This site poses a mixed chemical problem: greasy side chains lie among charged groups and backbone amides, many of them on loops. A binder has to cover the nonpolar surface without stranding polar groups that give up their water. The target is a bacterial DUF2442 domain-containing protein, possibly just one domain of it.

Target sequence: MNPRVIKVQPNQDYTLTLVFTNGEVHMFDVKPYLHSGIFQELQDIPTFQAVKPILGSIQWQTGQDLCPDTLYLDSVLCSSVP

The starting design, a 92-residue minibinder: SVFPHMPESDFNLTVNIIKKYSKETLVKELKKMGSSELDIDNFKYVYDEVIKNGFSGKELKKFLAEEDFSDEEKESILRMMRSLVRIYIRLN

All structures and changes in binding here are computed, not measured. Each candidate mutates the binder and is compared with the running best, initially the starting design, which has no reliable modelled position on the target.

## Candidate 1

V2I and M6Q alter loop residues, and I89R alters helix 5; none has dependable contacts beforehand. The combination is predicted to weaken binding and is dropped. The binder still cannot be placed reliably, so contacts offer no explanation.

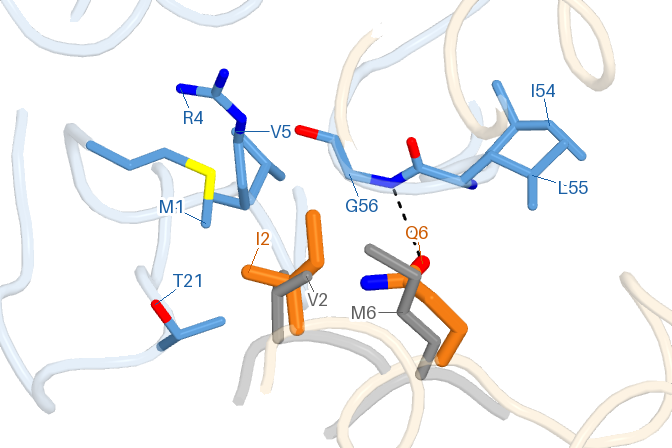
M6Q and V2I near target Met1, Arg4 and Leu55, with old side chains gray, new ones orange and target residues blue. Dashes in these pictures mark polar contacts in a single prediction; the text counts only contacts that most of the models share.

## Candidate 2

M6L in the loop comes with R86K in helix 5, again with no established contacts to lose. The pair is predicted to strengthen binding greatly and becomes the running best. Leu6 packs against target Leu55, while Lys86 lies against target Asp65 and forms a salt bridge. Hydrophobic contact and charge pairing plausibly anchor the binder, though their shares cannot be separated.

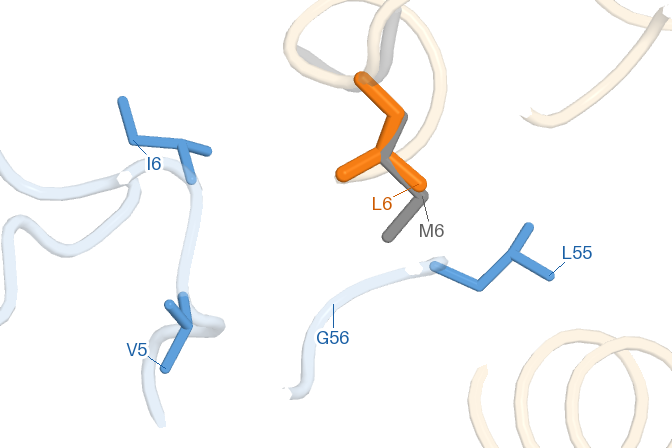
M6L with target Val5, Ile6, Leu55 and Gly56.

## Candidate 3

H5Q replaces a loop histidine resting on target Thr21. It is predicted to strengthen binding and is carried forward. Gln5 keeps the contact and adds a hydrogen bond to that threonine's backbone, perhaps because a flexible amide reaches it more easily than a ring.

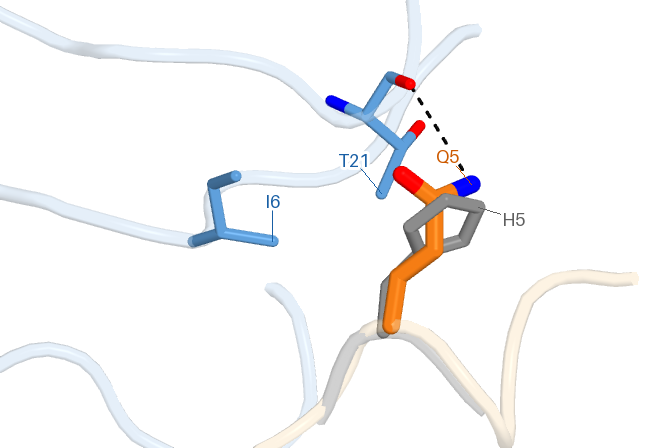
H5Q with target Ile6 and Thr21.

## Candidate 4

S35A removes the hydroxyl from a loop serine that has no lasting target contact. The change is predicted to weaken binding and is set aside. Ala35 makes no lasting contact either, leaving the result unexplained.

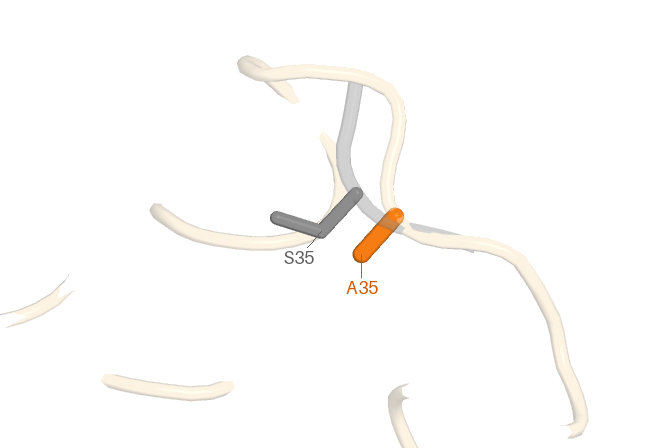
S35A, with no target residue close enough to draw.

## Candidate 5

R82E and K86H both fall in helix 5. Arg82 hydrogen-bonds to the backbone of target Leu55 and packs against Leu55, Ser57 and Pro68; Lys86 pairs with target Asp65. Together they are predicted to weaken binding sharply, and the binder loses its defined position. Glutamate cannot donate arginine's hydrogen bond, and mostly neutral histidine is a poor partner for aspartate, so either could be responsible.

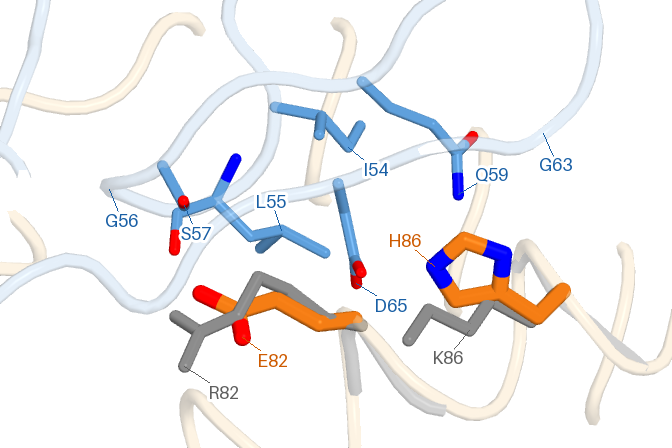
R82E and K86H, laid onto the earlier design's pose, with target Leu55, Ser57 and Asp65.

## Candidate 6

T14S changes a helix 1 residue that grazes target Leu55. D71V changes a helix 5 residue that touches target Met1 and hydrogen-bonds to its backbone. The pair is predicted to weaken binding. Ser14 still grazes the leucine and Val71 still touches the methionine, but the hydrogen bond is gone, as is the one from Gln5 to target Thr21. Those losses may account for the decline.

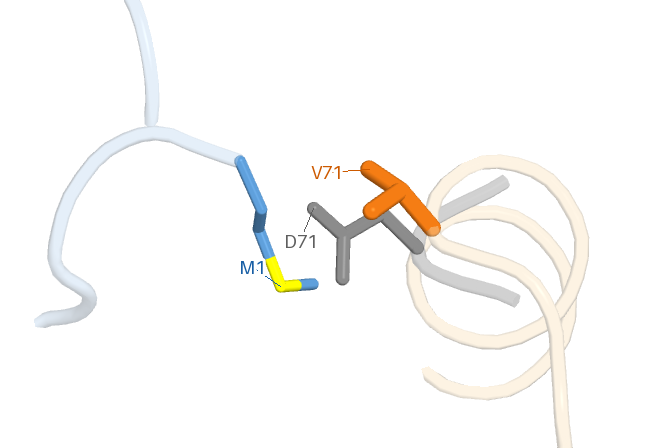
D71V with target Met1.

## Candidate 7

M81Q puts an amide where a helix 5 methionine packs against target Leu55. This single mutation is predicted to weaken binding severely. No dependable placement remains, probably because a polar group is ill suited to covering leucine.

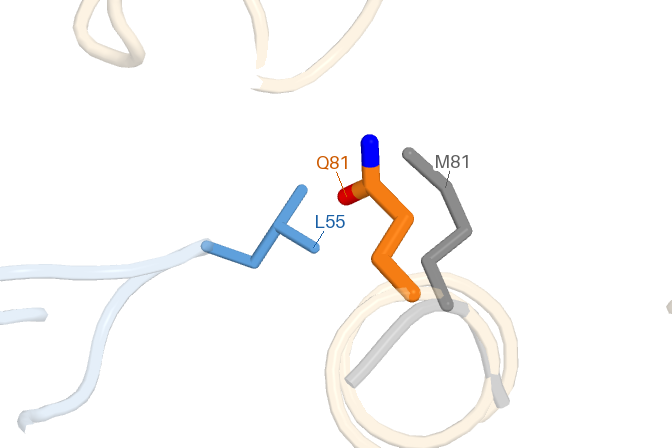
M81Q, laid onto the earlier design's pose, with target Leu55.

## Candidate 8

L78I swaps isomers at another helix 5 contact with target Leu55. It is predicted to weaken binding greatly. Ile78 still touches the leucine, so the contacts do not explain the loss. Branching nearer the backbone may disturb the fit or the helix.

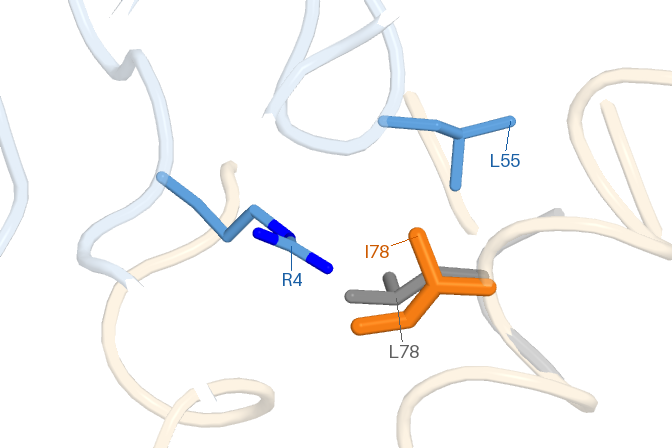
L78I with target Arg4 and Leu55.

## Candidate 9

V2A trims a loop valine that lies against target Met1 and Arg4. The smaller residue is predicted to weaken binding. Ala2 only brushes the methionine and leaves the arginine, suggesting that one methyl covers too little surface.

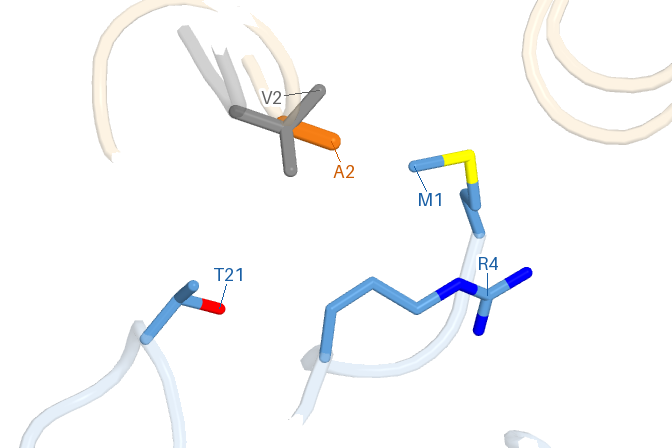
V2A with target Met1, Arg4 and Thr21.

## Candidate 10

V85L and K86R enlarge neighbours in helix 5, where Val85 touches target Ile54 and Lys86 packs and pairs with target Asp65. They are predicted to weaken binding. Leu85 keeps its contact, and Arg86 keeps the salt bridge without the packing. Leu78 also parts from target Leu55, and Arg82 from target Ser57, so added bulk may shift the helix.

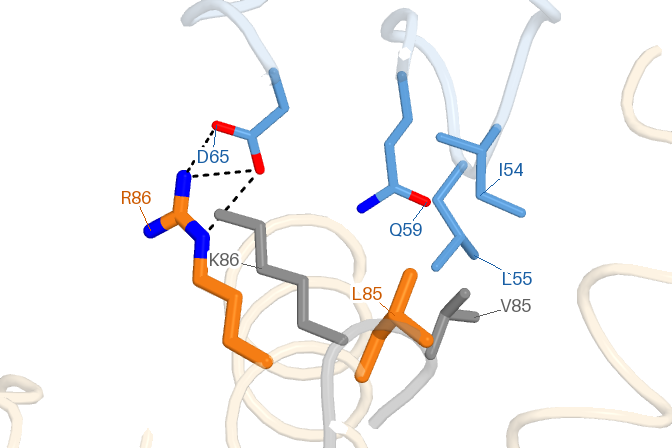
V85L and K86R with target Ile54, Leu55, Gln59 and Asp65.

## Candidate 11

L6Q and M81L change two residues packed on target Leu55, while I89R changes one that skims target Gln59. The trio is predicted to weaken binding sharply, and the complex becomes ill defined. Polar Gln6 beside the target's leucine is a plausible cause, but it is not tested alone.

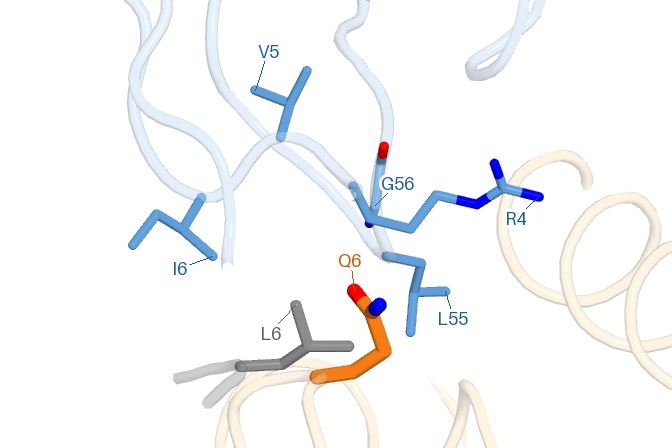
L6Q with target Val5, Ile6, Leu55 and Gly56.

## Candidate 12

M81L and K86R revisit the binder's contacts with target Leu55 and Asp65, respectively. They are predicted to leave binding essentially unchanged, so the running best stands. Leu81 only grazes the leucine, while Arg86 retains both packing and salt bridge. Phe11 now reaches target Leu55 and Arg82 reaches target Ile54, but Gln5 loses its hydrogen bond. Gains and losses may cancel.

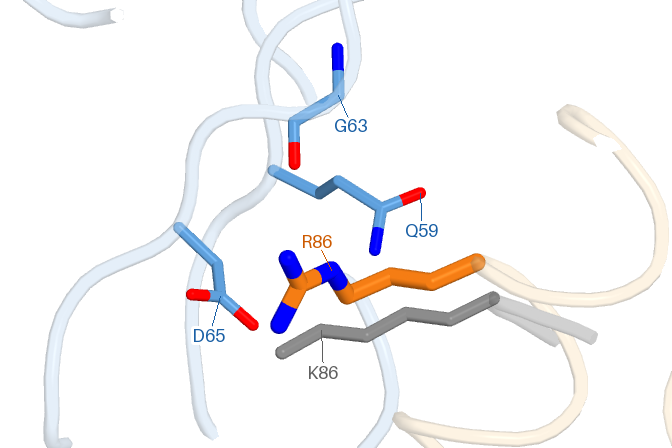
K86R with target Gln59, Gly63 and Asp65.

## Candidate 13

Q5N shortens the residue hydrogen-bonded to target Thr21, and R82K replaces the arginine spanning target Leu55, Ser57 and Pro68. These conservative swaps are predicted to weaken binding greatly. The binder has no trustworthy position afterwards. Asparagine may fall short, or lysine may lack the broad hydrogen-bonding head needed here despite its matching charge.

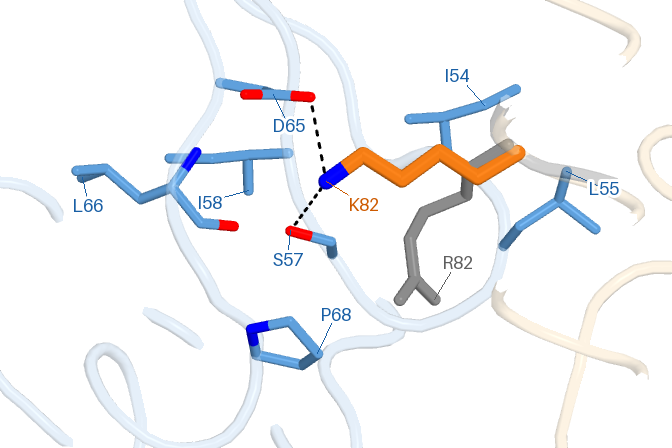
R82K with target Leu55, Ser57, Asp65 and Pro68.

## Candidate 14

S35A, away from the interface, is paired with E75D in helix 5. Glu75 forms a salt bridge with target Arg4 and sits near the like charge of target Asp69. The pair is predicted to strengthen binding, and both are carried forward. Asp75 has the same neighbours, and Ala35 still lacks steady contact. Since S35A alone fared worse, the shorter acid is the likelier contributor, though the contacts do not show why.

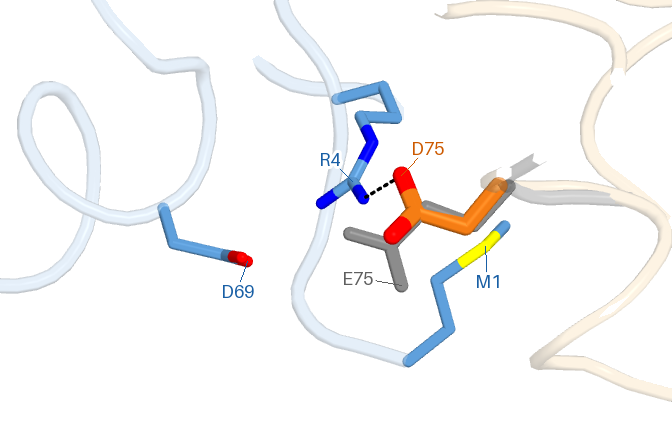
E75D with target Met1, Arg4 and Asp69.

## Candidate 15

K74M, L78Q and R82I all lie in helix 5. Lys74 touches target Met1, Leu78 touches target Leu55, and Arg82 bonds to that leucine's backbone while packing around it. The set is predicted to weaken binding severely and leaves no settled arrangement. Making a hydrophobic contact polar and removing a hydrogen-bond donor could each contribute.

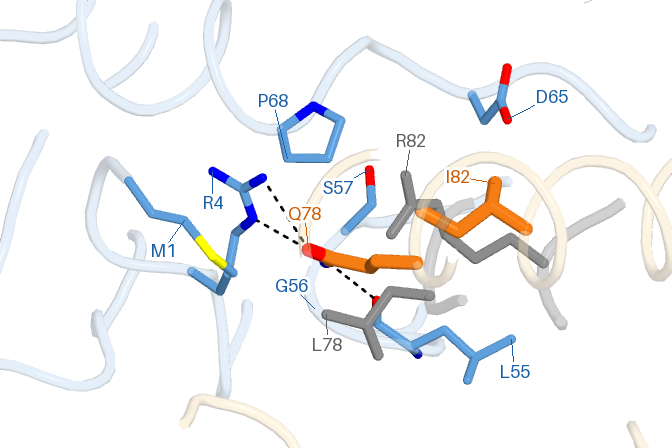
R82I and L78Q with target Leu55, Ser57 and Pro68.

## Candidate 16

Q5Y, D10E and D71E alter three residues that hydrogen-bond to target backbone, at Thr21, Leu55 and Met1 respectively. Asp10, in helix 1, also packs against target Ile54 and Leu55. The combination is predicted to weaken binding greatly, and the placement becomes uncertain. Backbone partners offer little freedom, so longer side chains may overshoot, but no one mutation can be singled out.

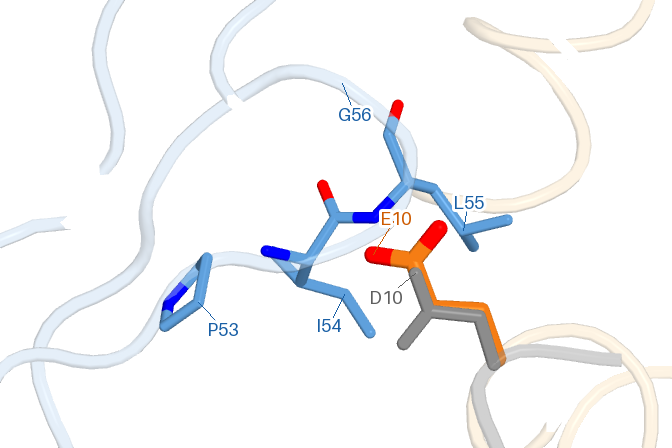
D10E, laid onto the earlier design's pose, with target Pro53, Ile54, Leu55 and Gly56.

## Candidate 17

V2I changes the contact with target Met1 and Arg4, Q5L the hydrogen-bond partner of target Thr21, and K44I a helix 3 residue away from the interface. They are predicted to weaken binding. Ile2 adds contact with Thr21 of the target, which Leu5 touches without a hydrogen bond. Ile44 stays clear, and Asp75 moves away from target Asp69. The lost bond may outweigh the extra packing.

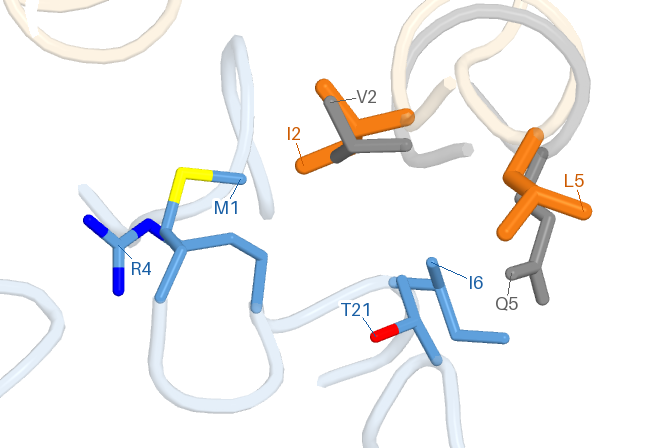
V2I and Q5L with target Met1, Arg4 and Thr21.

## Candidate 18

T14V in helix 1 accompanies Y88H and I89R in helix 5. Thr14 grazes target Leu55, Tyr88 has no lasting contact, and Ile89 skims target Gln59. The three are predicted to strengthen binding and form the new running best. Val14 packs properly against the leucine, and Arg89 hydrogen-bonds to the backbone of target Gln61 and rests on Gly63. His88 stays off the target. Both new contacts may help, although I89R also appeared in two losing combinations.

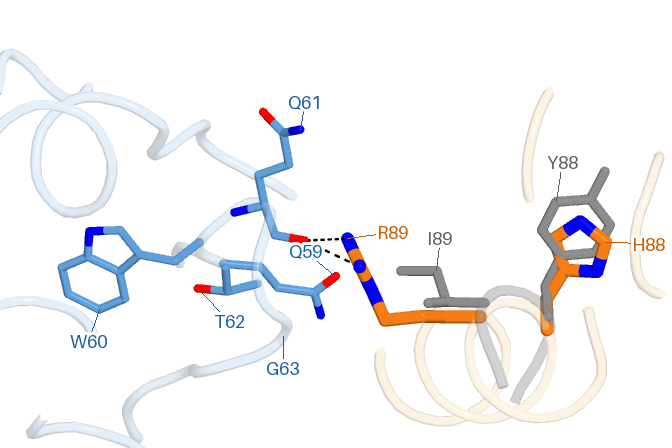
I89R and Y88H with target Gln59, Gln61 and Gly63.

## Candidate 19

V2H and L6V change loop residues that touch target Met1 and Arg4, and target Leu55, respectively. The pair is predicted to weaken binding sharply. His2 keeps only the methionine contact, while Val6 still meets the leucine. Arg82 and Lys86 gain contacts with target Gln59, but Arg89 loses its hydrogen bond, suggesting that a poorer loop fit shifts the whole binder.

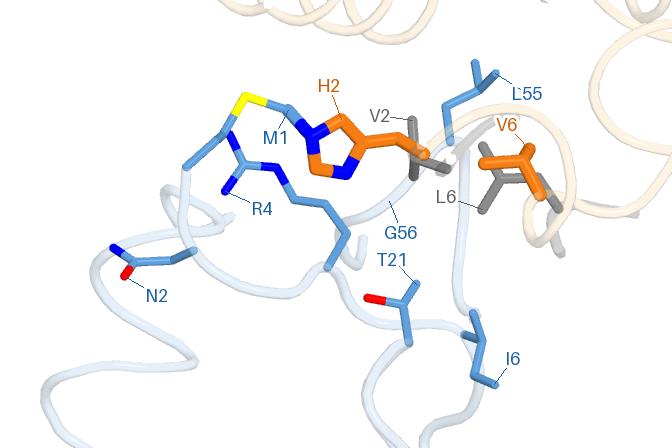
V2H and L6V with target Met1, Arg4 and Leu55.

## What this target wants

The overall best is candidate 18, carrying H5Q, M6L, T14V, S35A, E75D, R86K, Y88H and I89R. It has a confidently modelled interface and is predicted to bind far more strongly than the start.

Its sequence: SVFPQLPESDFNLVVNIIKKYSKETLVKELKKMGASELDIDNFKYVYDEVIKNGFSGKELKKFLAEEDFSDEEKDSILRMMRSLVKIHRRLN

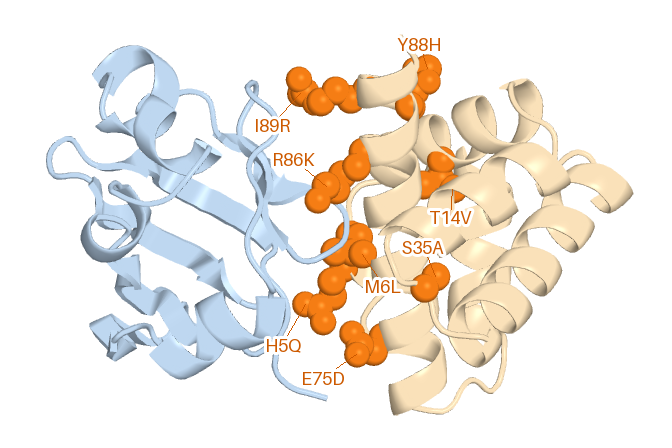
The final complex, with the target pale blue, the binder pale orange and side chains that differ from the start as orange spheres.

The predictions favor a hydrophobic collar around target Leu55, built from binder Leu6, Val14, Leu78 and Met81, with Val85 on target Ile54. Shape matters as well as greasiness: isoleucine fares badly at 78, whereas leucine appears tolerable at 81.

Around this core, they favor polar side chains that reach target backbone: Asp10 and Arg82 to Leu55, Asp71 to Met1, and Arg89 to Gln61. Salt bridges join binder Asp75 to target Arg4 and binder Lys86 to target Asp65, with arginine a possible substitute at 86. Binder Val2 and Lys74 cover target Met1. Gln5 is the preferred residue against target Thr21, although its hydrogen bond is absent from the final model.

The predictions argue against polar residues in the collar, shrinking Val2, and altering the length of the backbone-binding side chains. Every candidate that replaces Arg82 loses its defined position, though always with other mutations present, so that arginine is best left in place.